User: The target is an ABC transporter from Bacillales.

Target sequence: MIITDKKLIEIYDNWQEKLDADEWYFSNAFESISKDMSSESAFNYIPEVIYILLNLYEDYLIWETLYFLIDLYRIAETTEIHPTLDKNWSALREHIQKYEDSYSTPYQELKRFLRIKK

Starting nanobody: EVQLVESGGGLVQPGGSLRLSCAASGFNFDLWYMSWVRQAPGKGLEWVATINDYGDSTDYVDSVKGRFTISRDNAKKSLYLQMNSLRAEDTAVYYCAKVLGIRAYERSRGQGTLVTVSS

Predicted complex (target, then binder):
């Protein structure tokens, strides 16, 4: 499974320096990716974000990226669980729980948004 | 096509109250955070309040805390702003906005409804 959008990958390069310089860094960076997306494009982008999440090893990065995933679902105008998310759900849950801060707010919001009970 | 239609503005004396409404269509209202923003004559846009998609979390600019209440009715696809203890500095065009996430980045905004607070 390969992350193919270099714009997404580059968001995480030197992220601490970028965030220290601008508290809105992640919000602005994610907005730059999503601002021109159609609903179809947003839904089709979900796999990129799932693969990034599985390769993030900092709780703050997971927190920010989970909110971006929820925003993509808003743009997509659907609560349909993407096949990639469905397939990788158990791995994603286990991964997030390693970096947990009591099942972070965006993780619980994602489950509520998509009606995921497990 | 997204439509956001504000109503309920008018002329009111200081200390008075108004209730603004926003009717939404053309998108899945229930999935989105919603905000009120305002623009006083000759000024830039100011964020006023945001409510999450479920309606169970709200946030306000300090100048309206305790006086304004944001609410929503997802069955009616409607957003509301109850404004009490109005002051002259609340005079503005008020806009309903659909926004992304907890940082409330605006994706769409209505045409606005004018609130004038004057003696």
């Amino acid at each position: 499974m390969i992350i193919t959008d270099k714009k997404l990958i580059e968001i995480y390069d030197n992220w601490q320096e970028k965030l220290d310089a601008d508290e809105w860094y992640f919000s602005n960076a994610f907005e730059s990716i999503s601002k021109d997306m159609s609903s179809e494009s947003a839904f089709n982008y979900i796999p990129e974000v799932i693969y990034i999440l599985l390769n993030l090893y900092e709780d703050y990065l997971i927190w920010e990226t989970l909110y971006f995933l929820i925003d993509l679902y808003r743009i997509a105008e659907t609560t349909e669980i993407h096949p990639t998310l469905d397939k990788n759900w158990s791995a994603l849950r286990e991964h997030i729980q390693k970096y947990e801060d009591s099942y972070s707010t965006p993780y619980q919001e994602l489950k509520r948004f998509l009606r995921i009970k497990k | 096509e997204v439509q956001l239609v504000e109503s309920g503005g008018g002329l009111v004396q200081p200390g008075g109250s108004l209730r603004l409404s926003c009717a939404a269509s053309g998108f899945n209202f229930d999935l989105w955070y919603m905000s009120w923003v305002r623009q006083a004559p000759g000024k830039g846009l100011e964020w006023v309040a945001t409510i999450n998609d479920y309606g169970d979390s709200t946030d306000y600019v300090d100048s309206v805390k305790g006086r304004f209440t944001i609410s929503r009715d997802n069955a009616k696809k409607s957003l509301y702003l109850q404004m009490n203890s109005l002051r002259a500095e609340d005079t503005a065009v008020y806009y309903c906005a659909k926004v992304l996430g907890i940082r409330a980045y605006e994706r769409s905004r209505g045409q606005g409804t004018l609130v004038t607070v004057s003696s």

Every structure and binding effect discussed here is computed, not measured. Numbering is sequential along each chain.

What does the binder mutation Leu31→Asp do?

Reply: Leu31, in CDR1, rests against the target's Glu77, Thr78 and Phe113, and its backbone hydrogen-bonds to Arg74. The calculation strongly disfavors aspartate. No reliable pose emerges, probably because a negative charge replaces a hydrophobic contact beside Glu77.

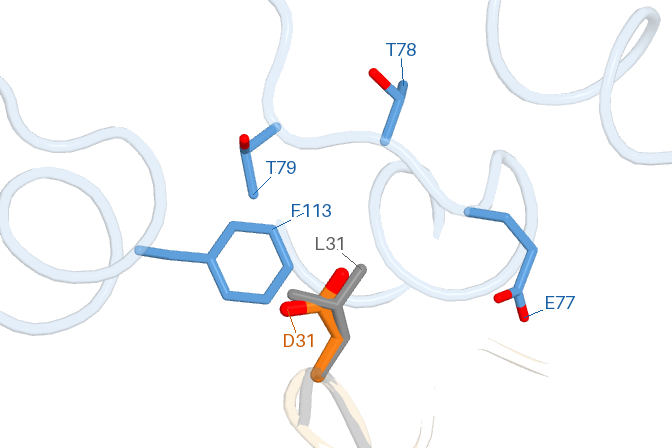
Leu31→Asp overlaid on the earlier pose, with the old side chain gray, the new one orange, and target Glu77, Thr78 and Phe113 blue. Only one of the repeated predictions is pictured each time, with dashes for its possible hydrogen bonds; some don't hold up in repeat predictions, and the text doesn't count them.

User: And Trp32→Asp, next door?

Reply: Trp32 covers target Arg74 and Ile75 and hydrogen-bonds to Glu77. The modelled interaction gets much weaker. The binder has no convincing placement, suggesting that a small acid cannot replace the broad indole ring and its hydrogen-bond donor.

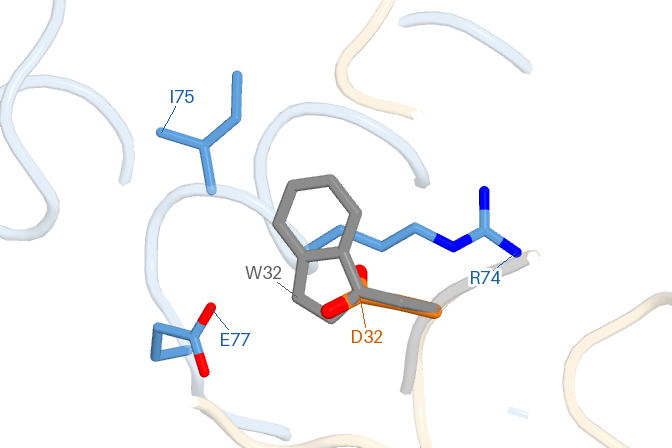
Trp32→Asp on the earlier pose, with target Arg74, Ile75 and Glu77.

User: What about Arg107→Trp in CDR3?

Reply: Arg107 forms a salt bridge with target Glu31, hydrogen-bonds to Ser34 and leans on Ile75. This candidate is far less likely to bind, by the model. Its pose is uncertain, and a bulky, uncharged ring presumably suits this polar patch poorly.

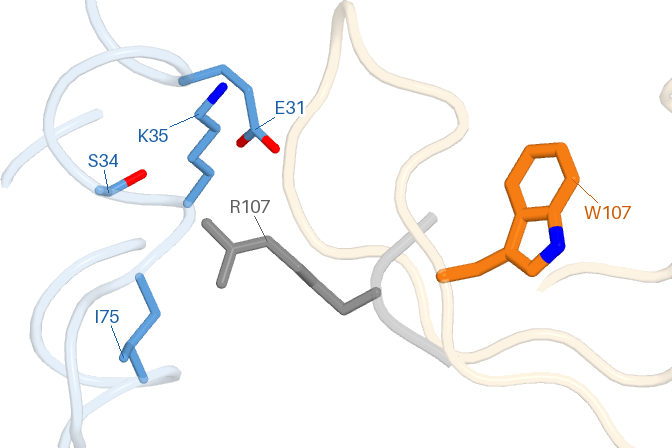
Arg107→Trp on the earlier pose, with target Glu31, Ser34 and Ile75.

User: How does Phe27→Ile fare?

Reply: Phe27, in CDR1, only grazes target Glu77. Isoleucine is far inferior by the score and yields no dependable pose. So slight a contact cannot explain that, but the ring may support the loop's shape.

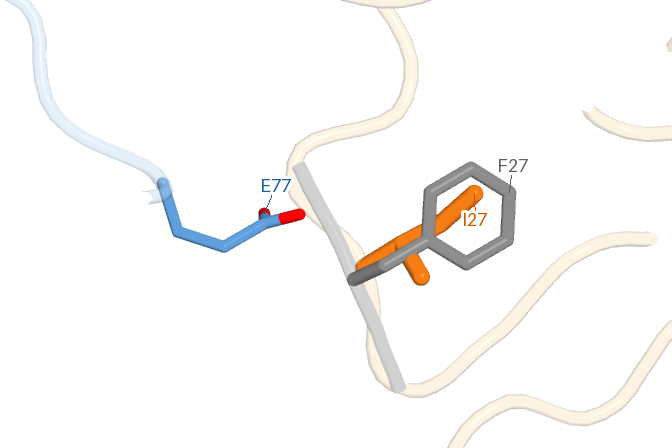
Phe27→Ile on the earlier pose, with target Glu77.

User: What happens with the binder's Asn28→Arg?

Reply: This CDR1 asparagine hydrogen-bonds through its backbone to target Glu77, and also bonds to that residue's backbone. Arginine is favored by the calculation and is carried forward. It keeps its own backbone bond and lies against Glu77, where its positive charge probably complements the acid.

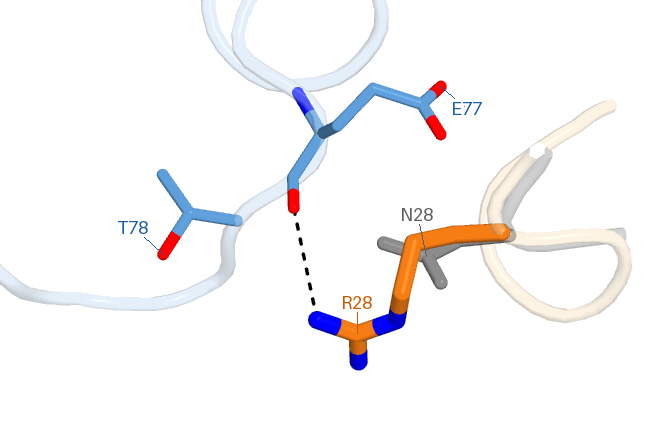
Asn28→Arg beside target Glu77 and Thr78.

User: On that background, what does Arg107→Ser do?

Reply: Arg107 still reaches target Glu31, Ser34 and Ile75. Serine is expected to reduce affinity sharply. The model settles on no clear complex, plausibly because serine lacks both the reach and the charge.

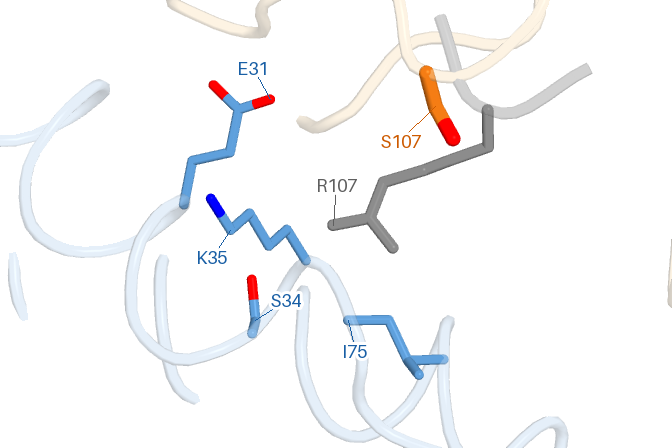
Arg107→Ser near target Glu31, Ser34 and Ile75.

User: And Phe27→Leu?

Reply: Phe27 again just brushes target Glu77. The modelled interaction gets weaker than in the best design so far. Leucine makes the same marginal contact, so both replacements point toward a structural role for the aromatic ring.

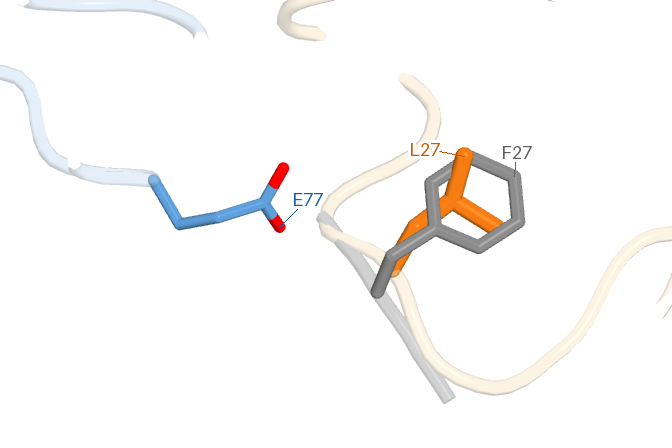
Phe27→Leu near target Glu77.

User: What about Asp53→Pro together with Asp56→Gly?

Reply: Both CDR2 aspartates form salt bridges with target Arg112 in the best design so far. The pair of mutations is heavily disfavored by the calculation, leaving no trustworthy pose. Lost charge pairing or an altered backbone could be responsible, and neither mutation can be blamed alone.

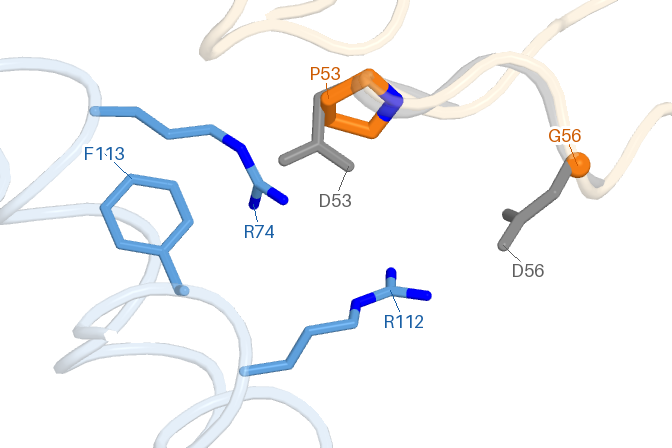
Asp53→Pro and Asp56→Gly on the earlier pose, with target Arg74, Arg112 and Phe113.

User: How do Ile102→Tyr and Tyr105→Gln fare together?

Reply: In CDR3, Ile102 touches target Tyr67, while Tyr105 hydrogen-bonds to the target's Ser27 and Asn28 and sits against Ser27 and Glu31. This candidate is superior by the score, and both mutations stay.

Tyr102 contacts target Trp63 and Tyr67. Gln105 hydrogen-bonds to the Ser27 backbone and to Glu31, which loses its salt bridge with binder Arg107. Broader aromatic packing, the new polar contact or both may account for the gain.

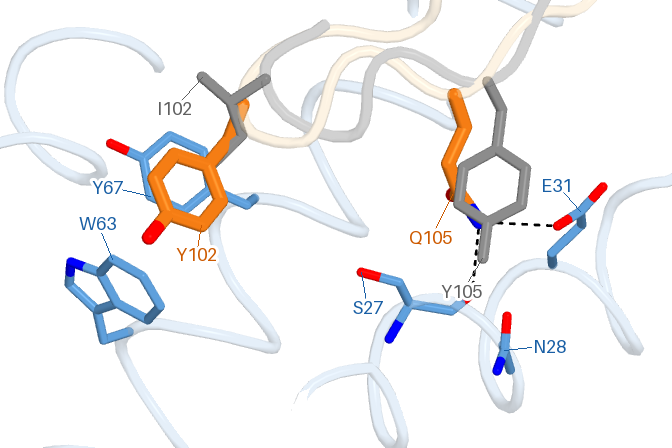
Ile102→Tyr and Tyr105→Gln with target Ser27, Asn28, Glu31, Trp63 and Tyr67.

User: What does Leu31→Gln do?

Reply: Leu31 still nestles against target Glu77, Thr78 and Phe113, its backbone bonded to Arg74. By the model, binding becomes much less likely. Even this neutral polar residue gives no reliable pose, which suggests the site needs hydrophobic packing.

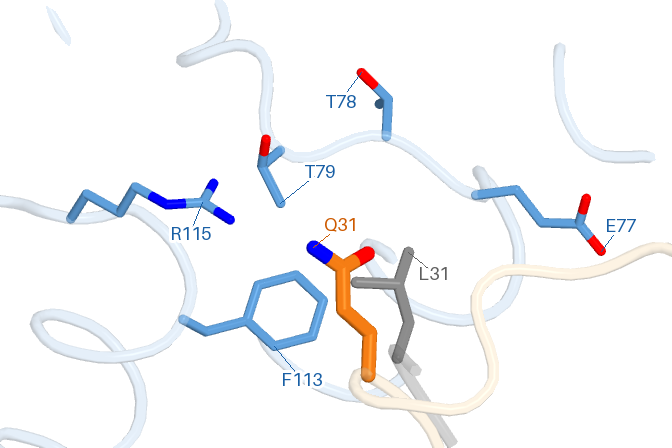
Leu31→Gln among target Glu77, Thr78 and Phe113.

User: And Arg107→Asn?

Reply: In the best design so far, Arg107 only rests on target Ile75. Asparagine is expected to reduce affinity. It makes no lasting target contact, probably because it is too short.

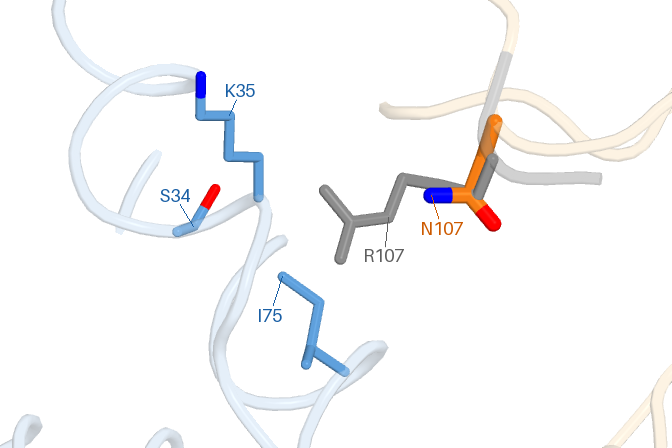
Arg107→Asn near target Ser34, Lys35 and Ile75.

User: What happens with Ala104→Gly?

Reply: Ala104, in CDR3, has no consistent contact with the target. The modelled interaction gets stronger, making this the best design so far. Glycine has no such contact either, but binder Asp53 gains a salt bridge with target Arg74, and Tyr102 now touches and hydrogen-bonds to target Glu64. Glycine's backbone freedom may let the loop seat better.

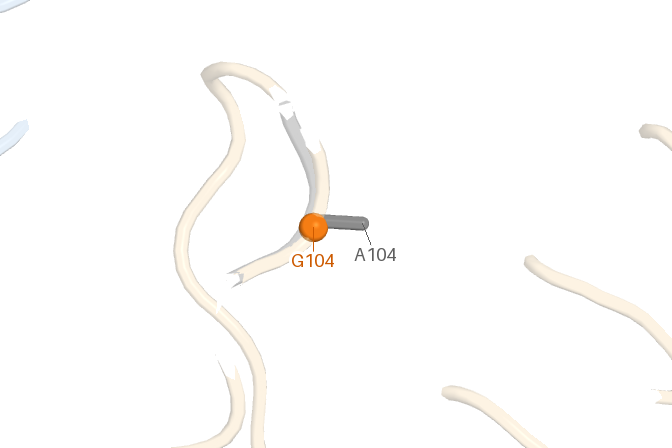
Ala104→Gly, with no target residue near enough to draw.

User: What about going back with Arg28→Asn?

Reply: Arg28 lies along target Glu77 and bonds to it through the backbone. The reversal is disfavored by the calculation. Asparagine keeps that bond but not the packing, and binder Gln105 loses its hydrogen bond to target Glu31. This fits a preference for a long, positive side chain.

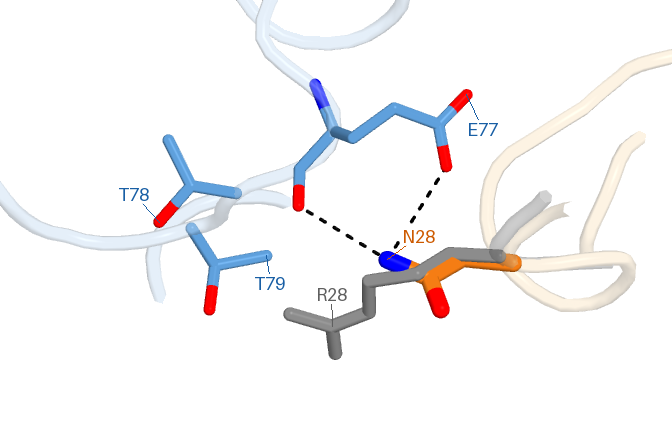
Arg28→Asn beside target Glu77, Thr78 and Thr79.

User: How does Gly101→Asn fare?

Reply: The backbone of Gly101, in CDR3, hydrogen-bonds to target Asp71. The candidate is about level by the score, so glycine stays. Asparagine bonds to and touches Asp71, while binder Tyr54 and Leu100 gain hydrogen bonds to target Phe113 and Arg74, respectively. However, Tyr102 loses hold of target Glu64 and Gln105 loses a bond to target Ser27, so the changes may cancel.

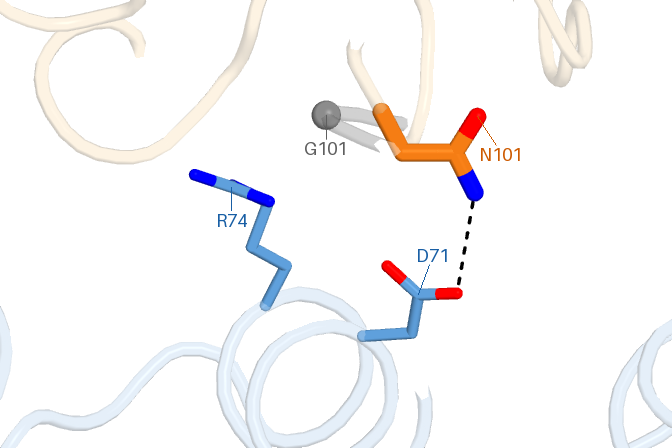
Gly101→Asn with target Asp71 and Arg74.

User: And Tyr33→Trp?

Reply: Tyr33, in CDR1, presses on target Arg74 and hydrogen-bonds to Glu109. Predicted affinity is essentially unchanged, and tyrosine is retained. Tryptophan only skims both residues, and the binder's Tyr102 and Gln105 lose bonds to target Glu64 and Glu31. New links from binder Tyr54 to target Phe113 and from Arg107 to Glu31 may compensate.

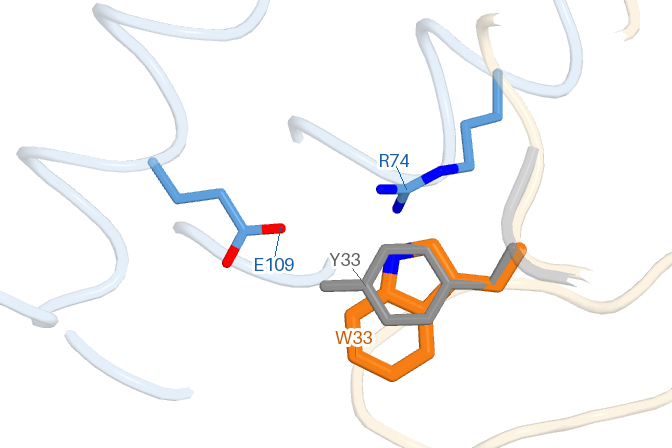
Tyr33→Trp with target Arg74 and Glu109.

User: What does Asn52→Ser do?

Reply: Asn52, in CDR2, makes no persistent target contact. Serine is inferior by the score. It makes none either, though binder Asp53 gains a salt bridge with target Arg112, while Tyr102 and Gln105 lose bonds to target Glu64 and Glu31. The effect seems indirect, and its cause is unclear.

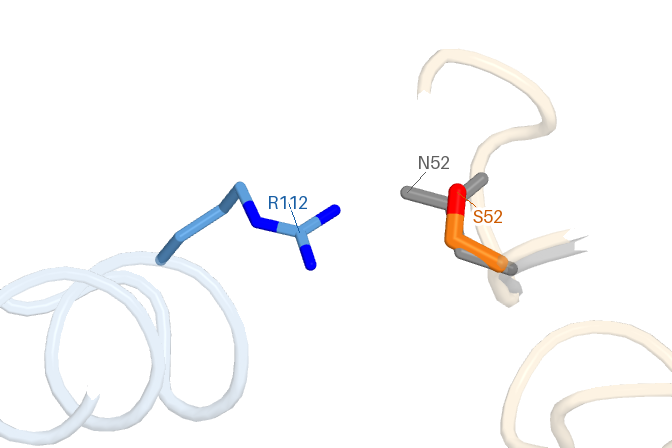
Asn52→Ser near target Arg112.

User: What about Arg28→Tyr?

Reply: Arg28 holds target Glu77 through packing and a backbone hydrogen bond. Tyrosine is expected to reduce affinity greatly. It keeps both contacts, but Tyr102 no longer rests on target Glu64, and Gln105 loses bonds to target Ser27 and Glu31. Packing alone appears insufficient at position 28, where the positive charge probably matters.

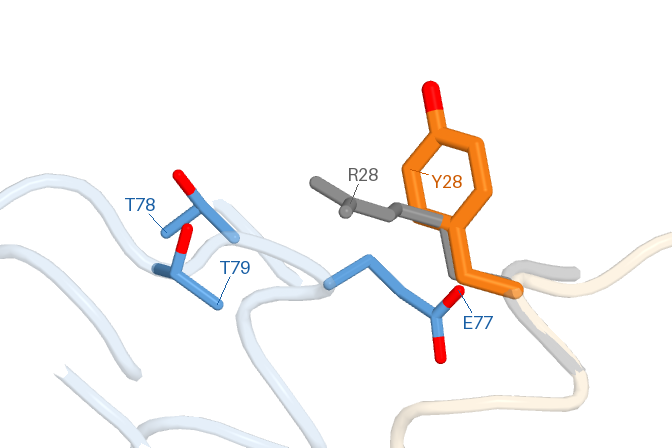
Arg28→Tyr beside target Glu77, Thr78 and Thr79.

User: How does Tyr102→Phe fare?

Reply: Tyr102 sits against target Trp63, Glu64 and Tyr67 and hydrogen-bonds to Glu64. The modelled interaction gets far weaker. Phenylalanine holds no stable contact, and binder Gly101 and Gln105 lose bonds to target Asp71 and Glu31, although Leu100 gains one to Arg74. The hydroxyl may help position the loop, but its Glu64 bond cannot be the whole explanation, since other candidates lose it at no net cost.

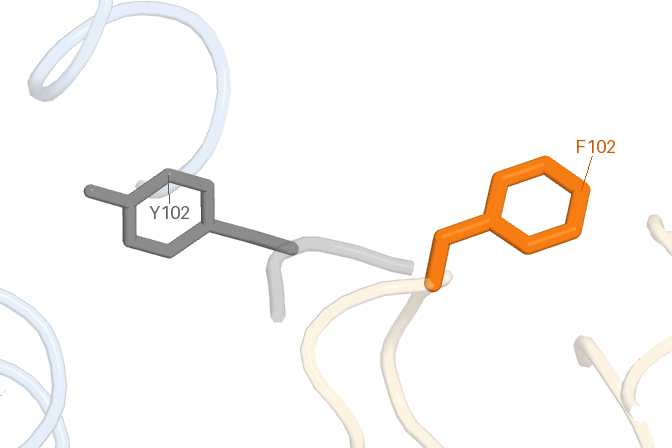
Tyr102→Phe with the old binder laid onto the new pose and no target residue near enough to draw.

User: And Gly101→Trp combined with Tyr102→Phe?

Reply: Gly101 bonds to target Asp71, and Tyr102 meets Trp63, Glu64 and Tyr67. The calculation strongly disfavors the combination and finds no credible pose. Tryptophan may crowd the loop, but phenylalanine alone is already very costly, so tryptophan's share is unknown.

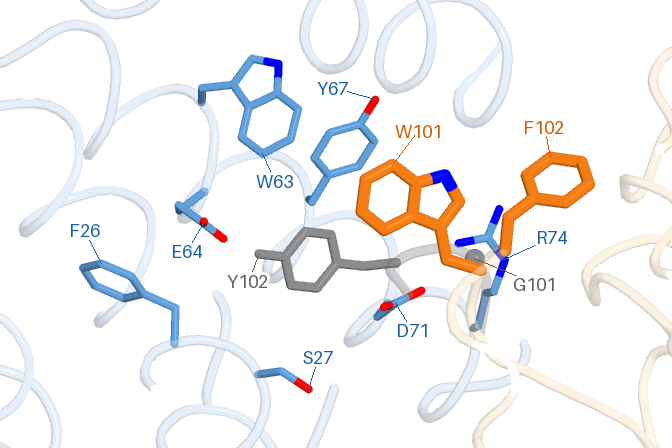
Gly101→Trp and Tyr102→Phe on the earlier pose, with target Trp63, Glu64, Tyr67 and Asp71.

User: Which candidate ranks highest overall, and what does this target want from a binder?

Reply: The candidate carrying Asn28→Arg, Ile102→Tyr, Ala104→Gly and Tyr105→Gln ranks highest. It is far superior to the start by the score, and its interface is predicted with confidence.

Its sequence: EVQLVESGGGLVQPGGSLRLSCAASGFRFDLWYMSWVRQAPGKGLEWVATINDYGDSTDYVDSVKGRFTISRDNAKKSLYLQMNSLRAEDTAVYYCAKVLGYRGQERSRGQGTLVTVSS

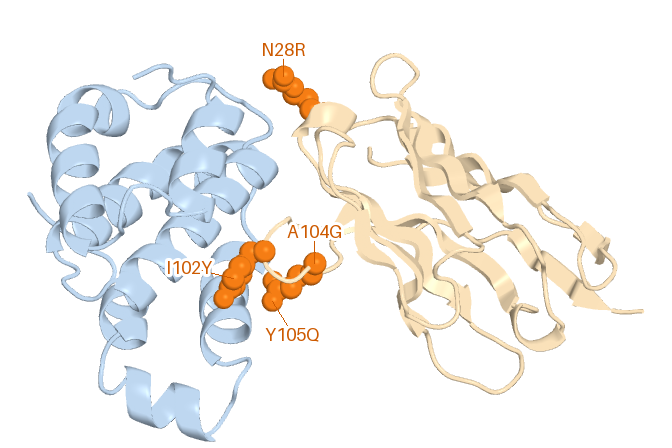
The whole final complex, with the target pale blue, the binder pale orange and side chains that differ from the start as orange spheres.

In CDR1, the predictions favor positive Arg28 beside target Glu77, hydrophobic Leu31 against Phe113, and the large ring of Trp32 over Arg74 and Ile75. Binder position 33 accepts tyrosine or tryptophan. In CDR2, they favor keeping the acidic pair Asp53 and Asp56 opposite target Arg74 and Arg112.

In CDR3, they favor tyrosine at 102 against target Trp63, Glu64 and Tyr67, together with polar Gln105 by Ser27 and Glu31. They also prefer flexible glycine at 104 and a long arginine at 107 reaching target Ser34 and Ile75, while glycine or asparagine serves at 101. Binder Tyr54, Leu100 and Arg103 contact target Arg112, Asp71 and Glu64, respectively, but no candidate varies them.

The predictions argue against polar residues at binder position 31, an acid at 32, phenylalanine at 102, and giving up either Arg28 or Arg107. They also favor keeping the binder's Phe27 and Asn52, which appear to matter despite making little or no contact with the target.